# A nanobody interface on a lasso peptide biosynthesis B2 protein

The binder covers a mixed surface of helices, strands and loops on the lasso peptide biosynthesis B2 protein of a Xanthomonadales bacterium. All structures are modelled, and each outcome reflects a computed assessment of the interface rather than a measured affinity.

Target sequence: MNWHEKLLALLLLPKARNHIVLINKELESKPYDELLNNTYNHPIKKQSLESIVKAYFWASRLLEKGSCLPRSIALFQHLRAVGYEVEHKFGVNKNDSKLAAHAWVEYNGNPLNESADLRKKFTVMD

Starting nanobody: DVQLVESGGGLVQPGGSLRLSCAYSGSIPRFILMDWYRQAPGKERELVAGILTRSPSSADSTNYADSVKGRFTISRDSAKNTVYLQMNSLKPEDTAVYYCNALFYRGNEFRDYWGQGTQVTVSS

Folding the sequences together gives this model.
């Protein structure tokens, strides 16, 4: 990632954090699938995919753990708003020691900023 | 307090039909995933069918154990927060206690809840 993309990610960070917080609040009263269908009204010019992803993952680290669902929804909404064709994915592992479910975003079939063994750990629910 | 209530179990002859219901009562939001499991005496609990909500306007994703494909149908009524398991062509091997399990996202984490179960007995 070049220095221009890093700088853009830093500039996006406060808005990404506020976006995740908003989605987490909405999840208390709305089903997540409804939020996936909502249009996010963010006036953003076309921006680097890497910068946006970095901003949302950095913002998520500043927040409480267990936040993959609001992060993934917010990231999905932002990437669609700037014109990327992305998919929101949900997977389950009921026998793992800690997480029963995980949510993430894919671009061209590739999970964005996820571990290499994601598909081995979770069964994708389609 | 989240409460899952199964109903619709009973005694039925081989070849018969039953419809099980799993109703959620409690605070919003809706479930993300609802599964039916069953446990026969002396056996481990096994997954029977599951339904994943995607959106109010799109079709839900469903899956089934191989042993029930073509005989059982899982569905939901979004207005009633209820999931159904239509069980047709019942066999003695389907005799078990049937449990629903519902996965929610609540308080910044995923949580699942179990019902108490409903008995299904298939016998002549």
């Amino acid at each position: 990632m070049n220095w221009h993309e890093k700088l853009l990610a830093l500039l996006l960070l406060p808005k990404a954090r506020n976006h995740i917080v908003l989605i987490n609040k909405e999840l208390e009263s709305k089903p997540y699938d409804e939020l996936l269908n909502n249009t996010y009204n963010h006036p953003i010019k076309k921006q680097s995919l890497e910068s946006i992803v970095k901003a949302y993952f950095w913002a998520s680290r500043l927040l409480e753990k267990g936040s993959c669902l609001p992060r993934s929804i917010a990231l999905f909404q932002h990437l669609r708003a700037v014109g990327y064709e992305v998919e929101h994915k949900f997977g389950v592992n009921k026998n793992d020691s800690k997480l029963a479910a995980h949510a993430w975003v894919e671009y061209n079939g590739n999970p964005l900023n996820e571990s290499a063994d994601l598909r081995k750990k979770f069964t994708v629910m389609d | 307090d989240v409460q899952l209530v199964e109903s619709g179990g009973g005694l039925v002859q081989p070849g018969g039909s039953l419809r099980l219901s799993c109703a959620y009562s409690g605070s919003i939001p809706r479930f993300i995933l609802m599964d039916w499991y069953r446990q026969a005496p002396g056996k481990e609990r096994e997954l029977v069918a599951g339904i994943l909500t995607r959106s109010p306007s799109s079709a839900d994703s469903t899956n089934y154990a191989d042993s029930v494909k073509g005989r059982f149908t899982i569905s939901r009524d979004s207005a009633k927060n209820t999931v159904y398991l239509q069980m047709n062509s019942l066999k003695p091997e389907d005799t078990a206690v049937y449990y629903c399990n519902a996965l929610f996202y609540r308080g910044n984490e995923f949580r699942d809840y179990w019902g108490q179960g409903t008995q299904v007995t298939v016998s002549s």

Numbering runs sequentially along each chain. Mutations are always in the binder, and each design is compared with its parent, the best design so far.

## The surface around target Tyr32 and Leu69

Design 1 combines R30N, S55G, S57I and Y105W. Binder Arg30 forms a salt bridge with target Asp33, both serines graze the target, and binder Tyr105 contacts target Leu27, Leu69 and Pro70. The design is predicted to bind better and becomes the parent. Asn30 hydrogen-bonds to the target backbone, the backbones of Gly55 and Ile57 bond to target Asp33, and Trp105 adds target Ser67. The new bonds may outweigh the lost salt bridge, but no mutation can be credited alone.

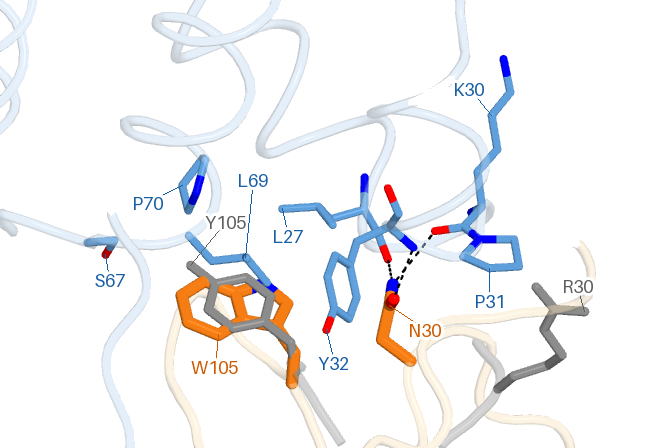
Y105W and R30N near target Leu27, Tyr32 and Leu69, with old side chains gray, new ones orange and target residues blue. In every panel, a dashed line is a polar contact in that particular model; only those that persist from model to model count as bonds in the text.

Design 2 makes I32F in CDR1, where isoleucine rests against target Tyr32 and Phe90. Predicted binding is about the same, and the parent stays. The ring reaches target Leu69, but weakened CDR2 contact with target Asp33 may offset this.

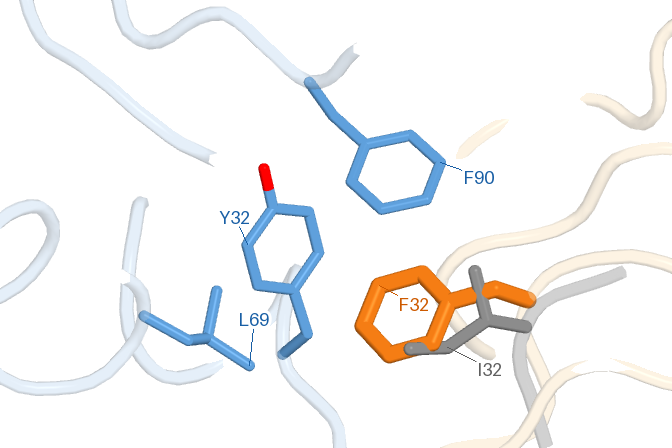
I32F beside target Tyr32, Leu69 and Phe90.

Design 3 introduces R54Y in CDR2. The arginine contacts target Tyr32, shares a backbone hydrogen bond with target Asp33 and forms a salt bridge with target Asp126. It scores below the parent and is dropped. Tyrosine reaches target Leu36 and His88, but binder positions 54 and 57 lose their backbone bonds to Asp33, suggesting that the ring displaces the loop.

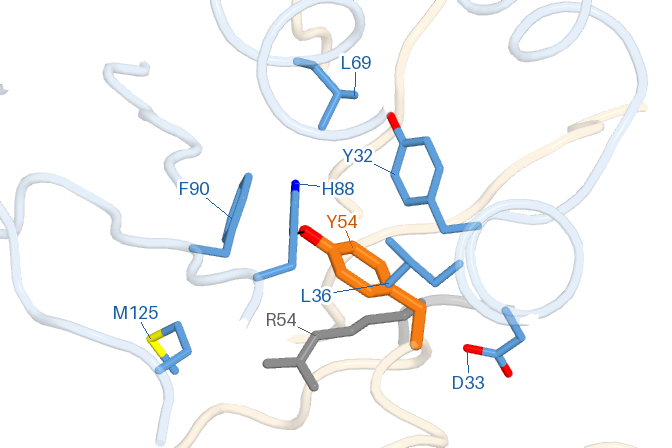
R54Y among target Tyr32, Asp33, Leu36 and His88.

Design 4 carries G55N, L103I, R106M and F110V. The glycine bonds to target Asp33, the leucine touches target Leu99, the arginine brushes target Glu28, and the phenylalanine lies against target Leu69, Phe90 and Ala101. Predicted binding is far weaker, and the parent is retained. No reliable bound arrangement emerges; lost hydrophobic bulk at binder position 110 is one possible cause.

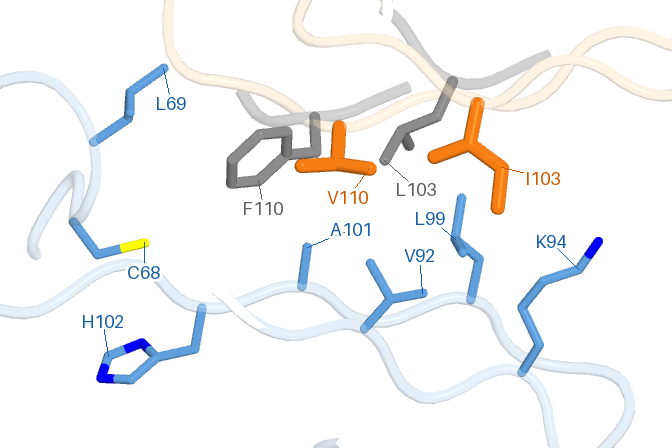
F110V and L103I near target Leu69, Leu99 and Ala101.

## Target Phe90 and its neighbours

Design 5 makes L52W, where the CDR2 leucine meets target Phe90 and Met125. It is expected to be a stronger binder and becomes the parent. Tryptophan keeps both contacts and adds target Asp126, probably because a broad ring covers this largely hydrophobic patch more fully.

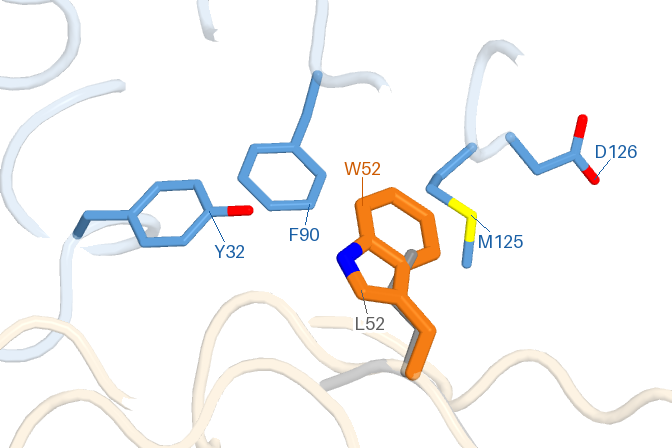
L52W beside target Phe90, Met125 and Asp126.

Design 6 pairs R54D with G55N. The arginine contacts target Tyr32 and Asp33, while the glycine lightly touches target Pro31 and Asp33. The pair scores far below the parent and is discarded. Both positions largely disengage, and binder Trp52 leaves target Phe90. Repulsion between the new aspartate and target Asp33 or Asp126 may contribute, as may losing glycine's backbone freedom.

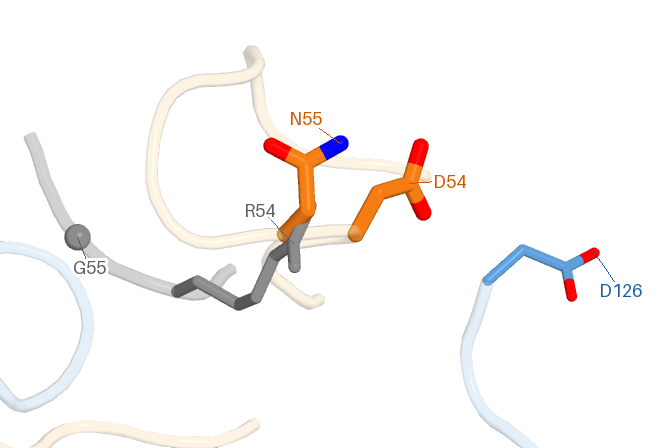
R54D and G55N near target Asp126, with the old binder overlaid on the new pose.

Design 7 places F110E in CDR3, replacing the ring that contacts target Leu69, Phe90 and Ala101. It is predicted to bind far worse and is not kept. Glutamate bonds to the backbone of target Ala101 but leaves Leu69 and Phe90, and binder Trp105 shifts toward the vacated site. A charge appears poorly suited to this nonpolar surface.

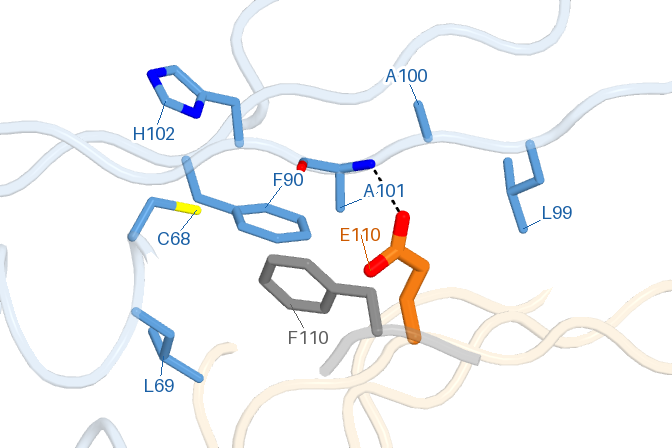
F110E among target Leu69, Phe90 and Ala101.

Design 8 substitutes R54P at the arginine beside target Tyr32 and Asp33. It scores level with the parent, which stays. Proline preserves the Tyr32 contact and the backbone bond to Asp33, suggesting that backbone placement matters more here than positive charge.

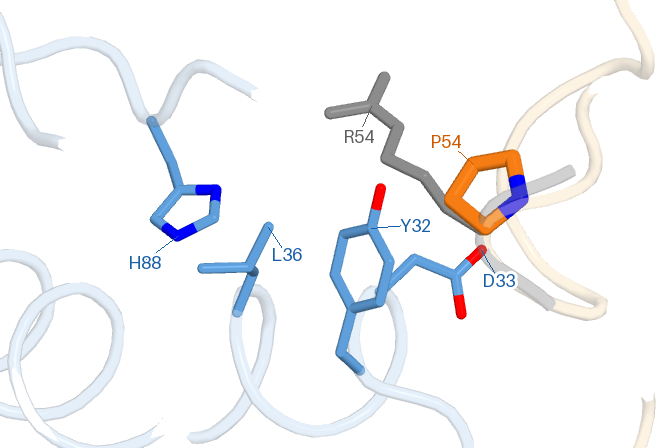
R54P beside target Tyr32 and Asp33.

Design 9 combines R54Y, at that same arginine, with G107E, at a CDR3 glycine lacking stable target contact. It is expected to be a much weaker binder and is set aside. Tyrosine touches target Tyr32 and Phe90 but again loses the backbone bond to Asp33. The glutamate finds no partner, and binder Asn108 loses its backbone bond to target Ser67, so both loops may be disturbed.

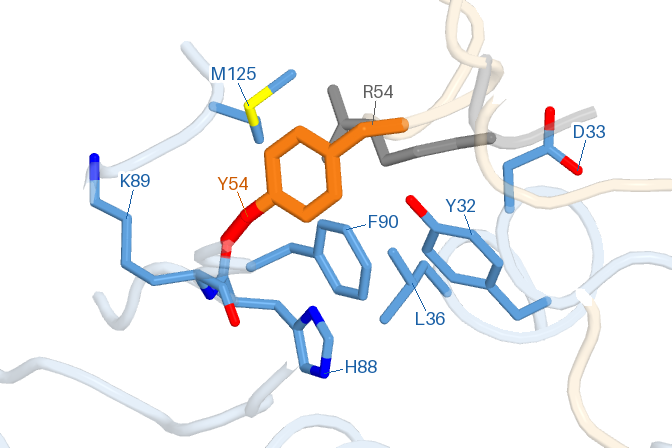
R54Y among target Tyr32, Asp33 and Phe90.

Design 10 joins W52F and R54P. The tryptophan covers target Phe90, Met125 and Asp126, and the arginine contacts target Tyr32 and Asp33. Predicted binding is stronger, making this the parent. Both new residues keep those contacts, and binder Phe110 gains target Cys68, although binder Asn30 loses hydrogen bonds. Because R54P alone is neutral, the smaller ring probably supplies the gain, at least beside proline.

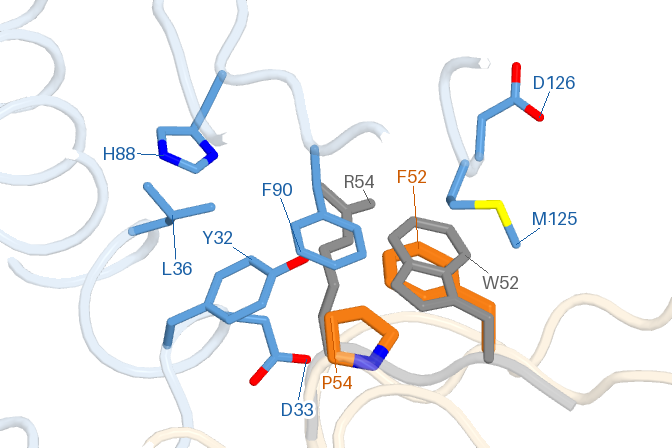
W52F and R54P near target Tyr32, Asp33, Phe90 and Met125.

## The target loops at Pro31 and Lys65

Design 11 makes P56S in CDR2, where the proline lies against target Pro31. It is predicted to bind worse, so proline stays. Serine adds a backbone bond to target Asp33, which apparently does not repay the lost ring contact and rigidity.

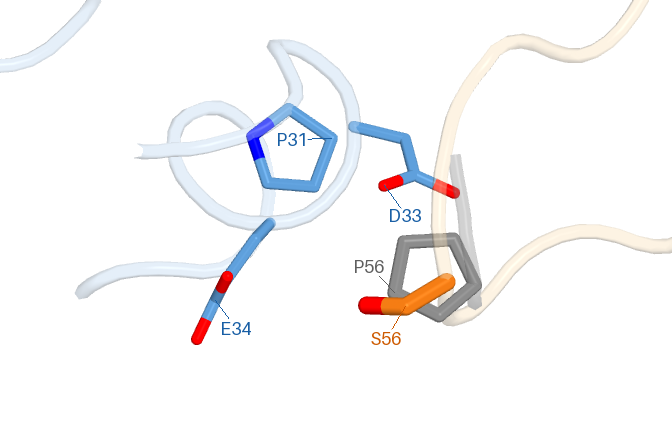
P56S beside target Pro31, Asp33 and Glu34.

Design 12 combines P56S, at the same proline, with G107S, N108G and D112T. The glycine has no lasting contact, the asparagine hydrogen-bonds to target Lys65 and Ser67, and the aspartate touches target Leu99. Predicted binding is essentially unchanged, as is the parent. Binder Ser107 grazes Lys65, Gly108 keeps only the backbone bond to Ser67, and Thr112 still meets Leu99. The contacts do not explain why the cost of P56S disappears.

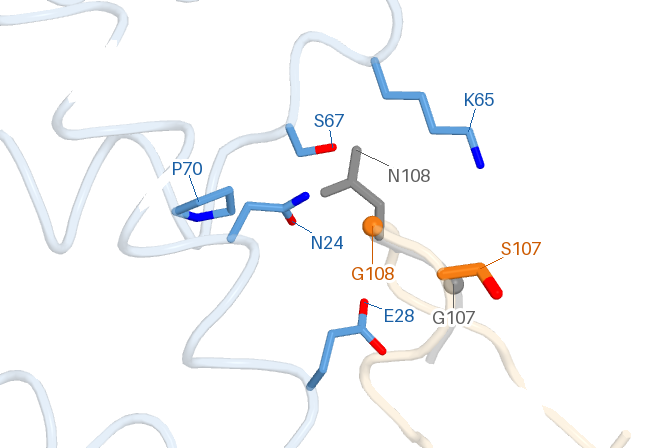
N108G and G107S near target Lys65 and Ser67.

Design 13 pairs P29F with N108G. The CDR1 proline spans target Glu28 through Pro31, and the asparagine holds target Lys65 and Ser67. It scores below the parent and is dropped. Phenylalanine reaches only Glu28 and Ser29, while glycine again keeps just the Ser67 backbone bond. N108G is tolerated in design 12, so P29F is the likelier, though unproven, cause.

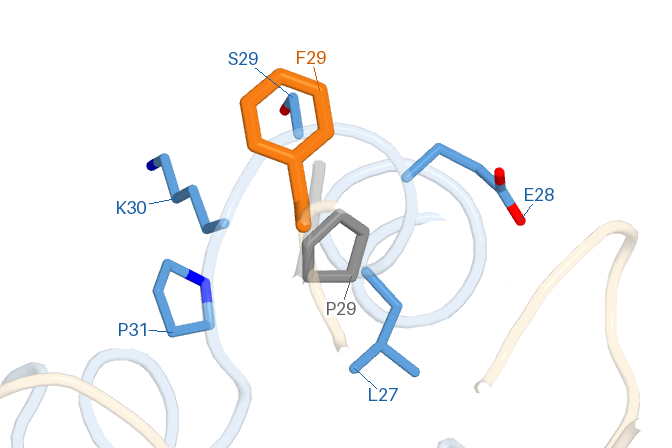
P29F alongside target Glu28, Ser29, Lys30 and Pro31.

Design 14 carries F52W and P56S, altering the ring on target Phe90, Met125 and Asp126 and the proline on target Pro31. Predicted binding is much weaker, and neither is kept. Tryptophan retains those partners and serine bonds to target Asp33 and Glu34, but binder Pro54 loses its close fit against Asp33. The decline exceeds that of P56S alone, again suggesting that phenylalanine suits this loop better.

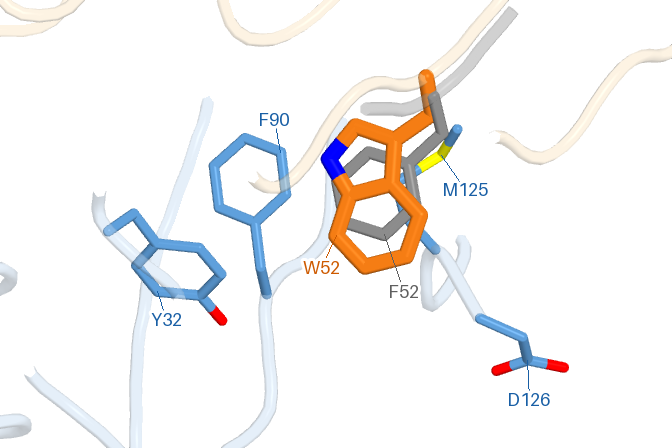
F52W beside target Phe90, Met125 and Asp126.

## Contacts across the three CDRs

Design 15 makes P29D, F52R, G55L and P56S. Both prolines contact target Pro31, the phenylalanine covers target Phe90 and Met125, and the glycine bonds to target Asp33. It scores far below the parent, which remains. Aspartate disengages, arginine keeps only Met125, leucine moves onto target Tyr32 and Phe90, and serine just brushes Asp33. CDR2 appears to rearrange, with no single cause identifiable.

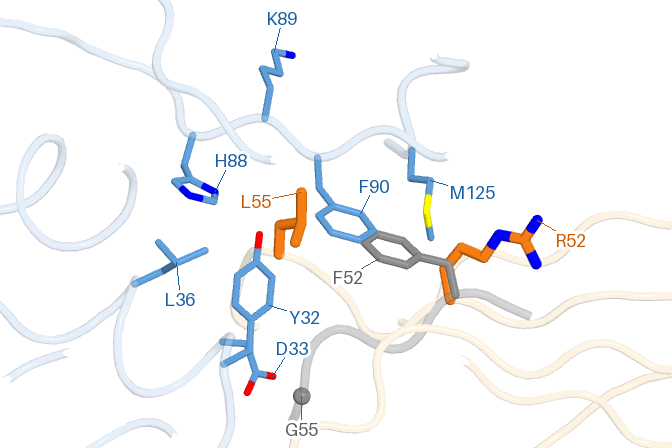
F52R and G55L near target Tyr32, Phe90 and Met125.

Design 16 isolates G107S, at the glycine with no persistent target contact. It is predicted to bind about as well as the parent and is not adopted. Serine only skims target Lys65, probably too lightly to matter.

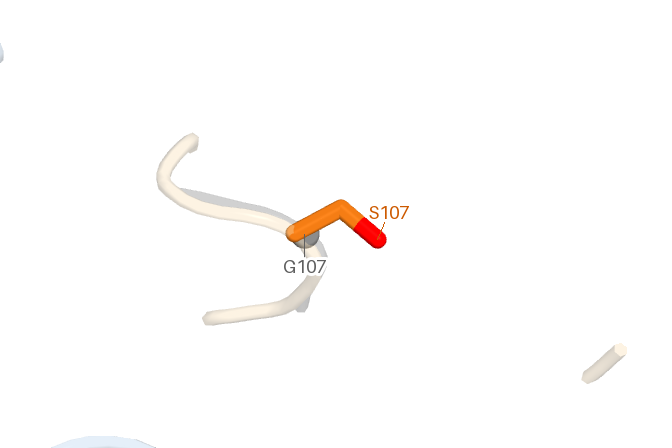
G107S, with no target residue close enough to draw.

Design 17 combines I32F, P54G, N101F and W105M. The isoleucine and proline both touch target Tyr32, the asparagine grazes target Leu99, and the tryptophan covers target Leu27, Ser67, Leu69 and Pro70. It is expected to be a far weaker binder and is discarded. The model finds no dependable docking position, perhaps because CDR2 loosens while CDR3 loses a large ring.

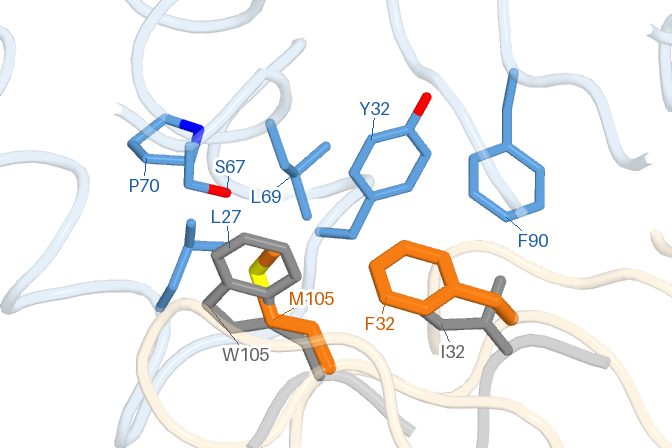
W105M and I32F near target Leu27, Tyr32, Leu69 and Phe90.

Design 18 carries F52A, W105L, F110Q and D112Y. The three aromatic residues together cover target Leu27, Leu69, Phe90 and Met125, and the aspartate touches target Leu99. It is predicted to bind far worse and is not kept. Its placement on the target is uncertain, plausibly because so much hydrophobic contact is removed at once.

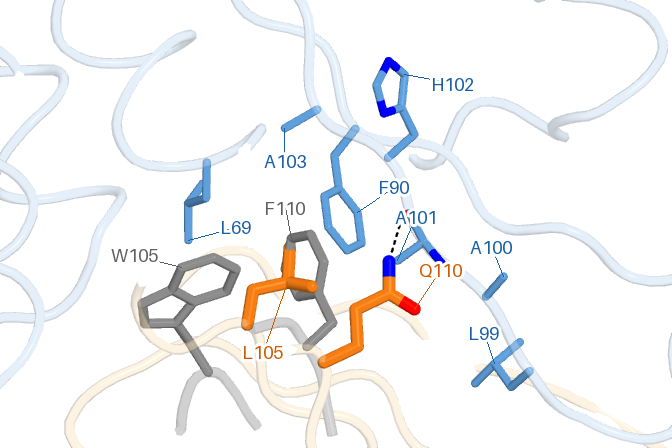
F110Q and W105L near target Leu69, Phe90 and Ala101.

## What the target favors

Design 10 is the best overall and is predicted to bind far better than the starting nanobody. It carries R30N, L52F, R54P, S55G, S57I and Y105W.

Final nanobody: DVQLVESGGGLVQPGGSLRLSCAYSGSIPNFILMDWYRQAPGKERELVAGIFTPGPISADSTNYADSVKGRFTISRDSAKNTVYLQMNSLKPEDTAVYYCNALFWRGNEFRDYWGQGTQVTVSS

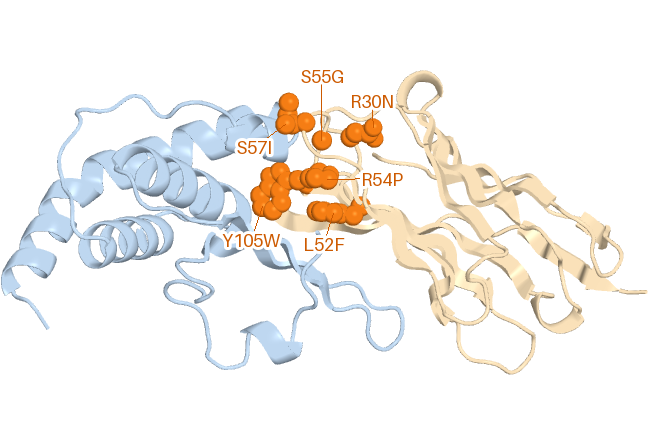
The final complex, with the target pale blue, the binder pale orange and side chains that differ from the start as orange spheres.

The predictions favor aromatic coverage of the target's hydrophobic surface: binder Phe52 on target Phe90 and Met125, binder Phe110 on target Leu69, Phe90 and Ala101, and binder Trp105 on target Leu27, Leu69 and Pro70. The tryptophan's contribution is never isolated. Binder position 32 accepts isoleucine or phenylalanine against target Tyr32.

They also favor a CDR2 backbone that hydrogen-bonds to target Asp33, with proline or arginine at binder position 54, glycine at 55 and proline at 56. Binder Pro29 follows the target's Glu28 to Pro31 stretch, and the salt bridge from binder Asp35 to target Lys94 persists, though untested.

The clearest changes to avoid are glutamate at binder position 110, tyrosine at 54 and serine alone at 56. Designs that put charge at 52, acid at 54 or a side chain at 55 also score poorly, although always alongside other mutations. An added hydrogen bond seems a poor trade for a well-fitted nonpolar contact on this target.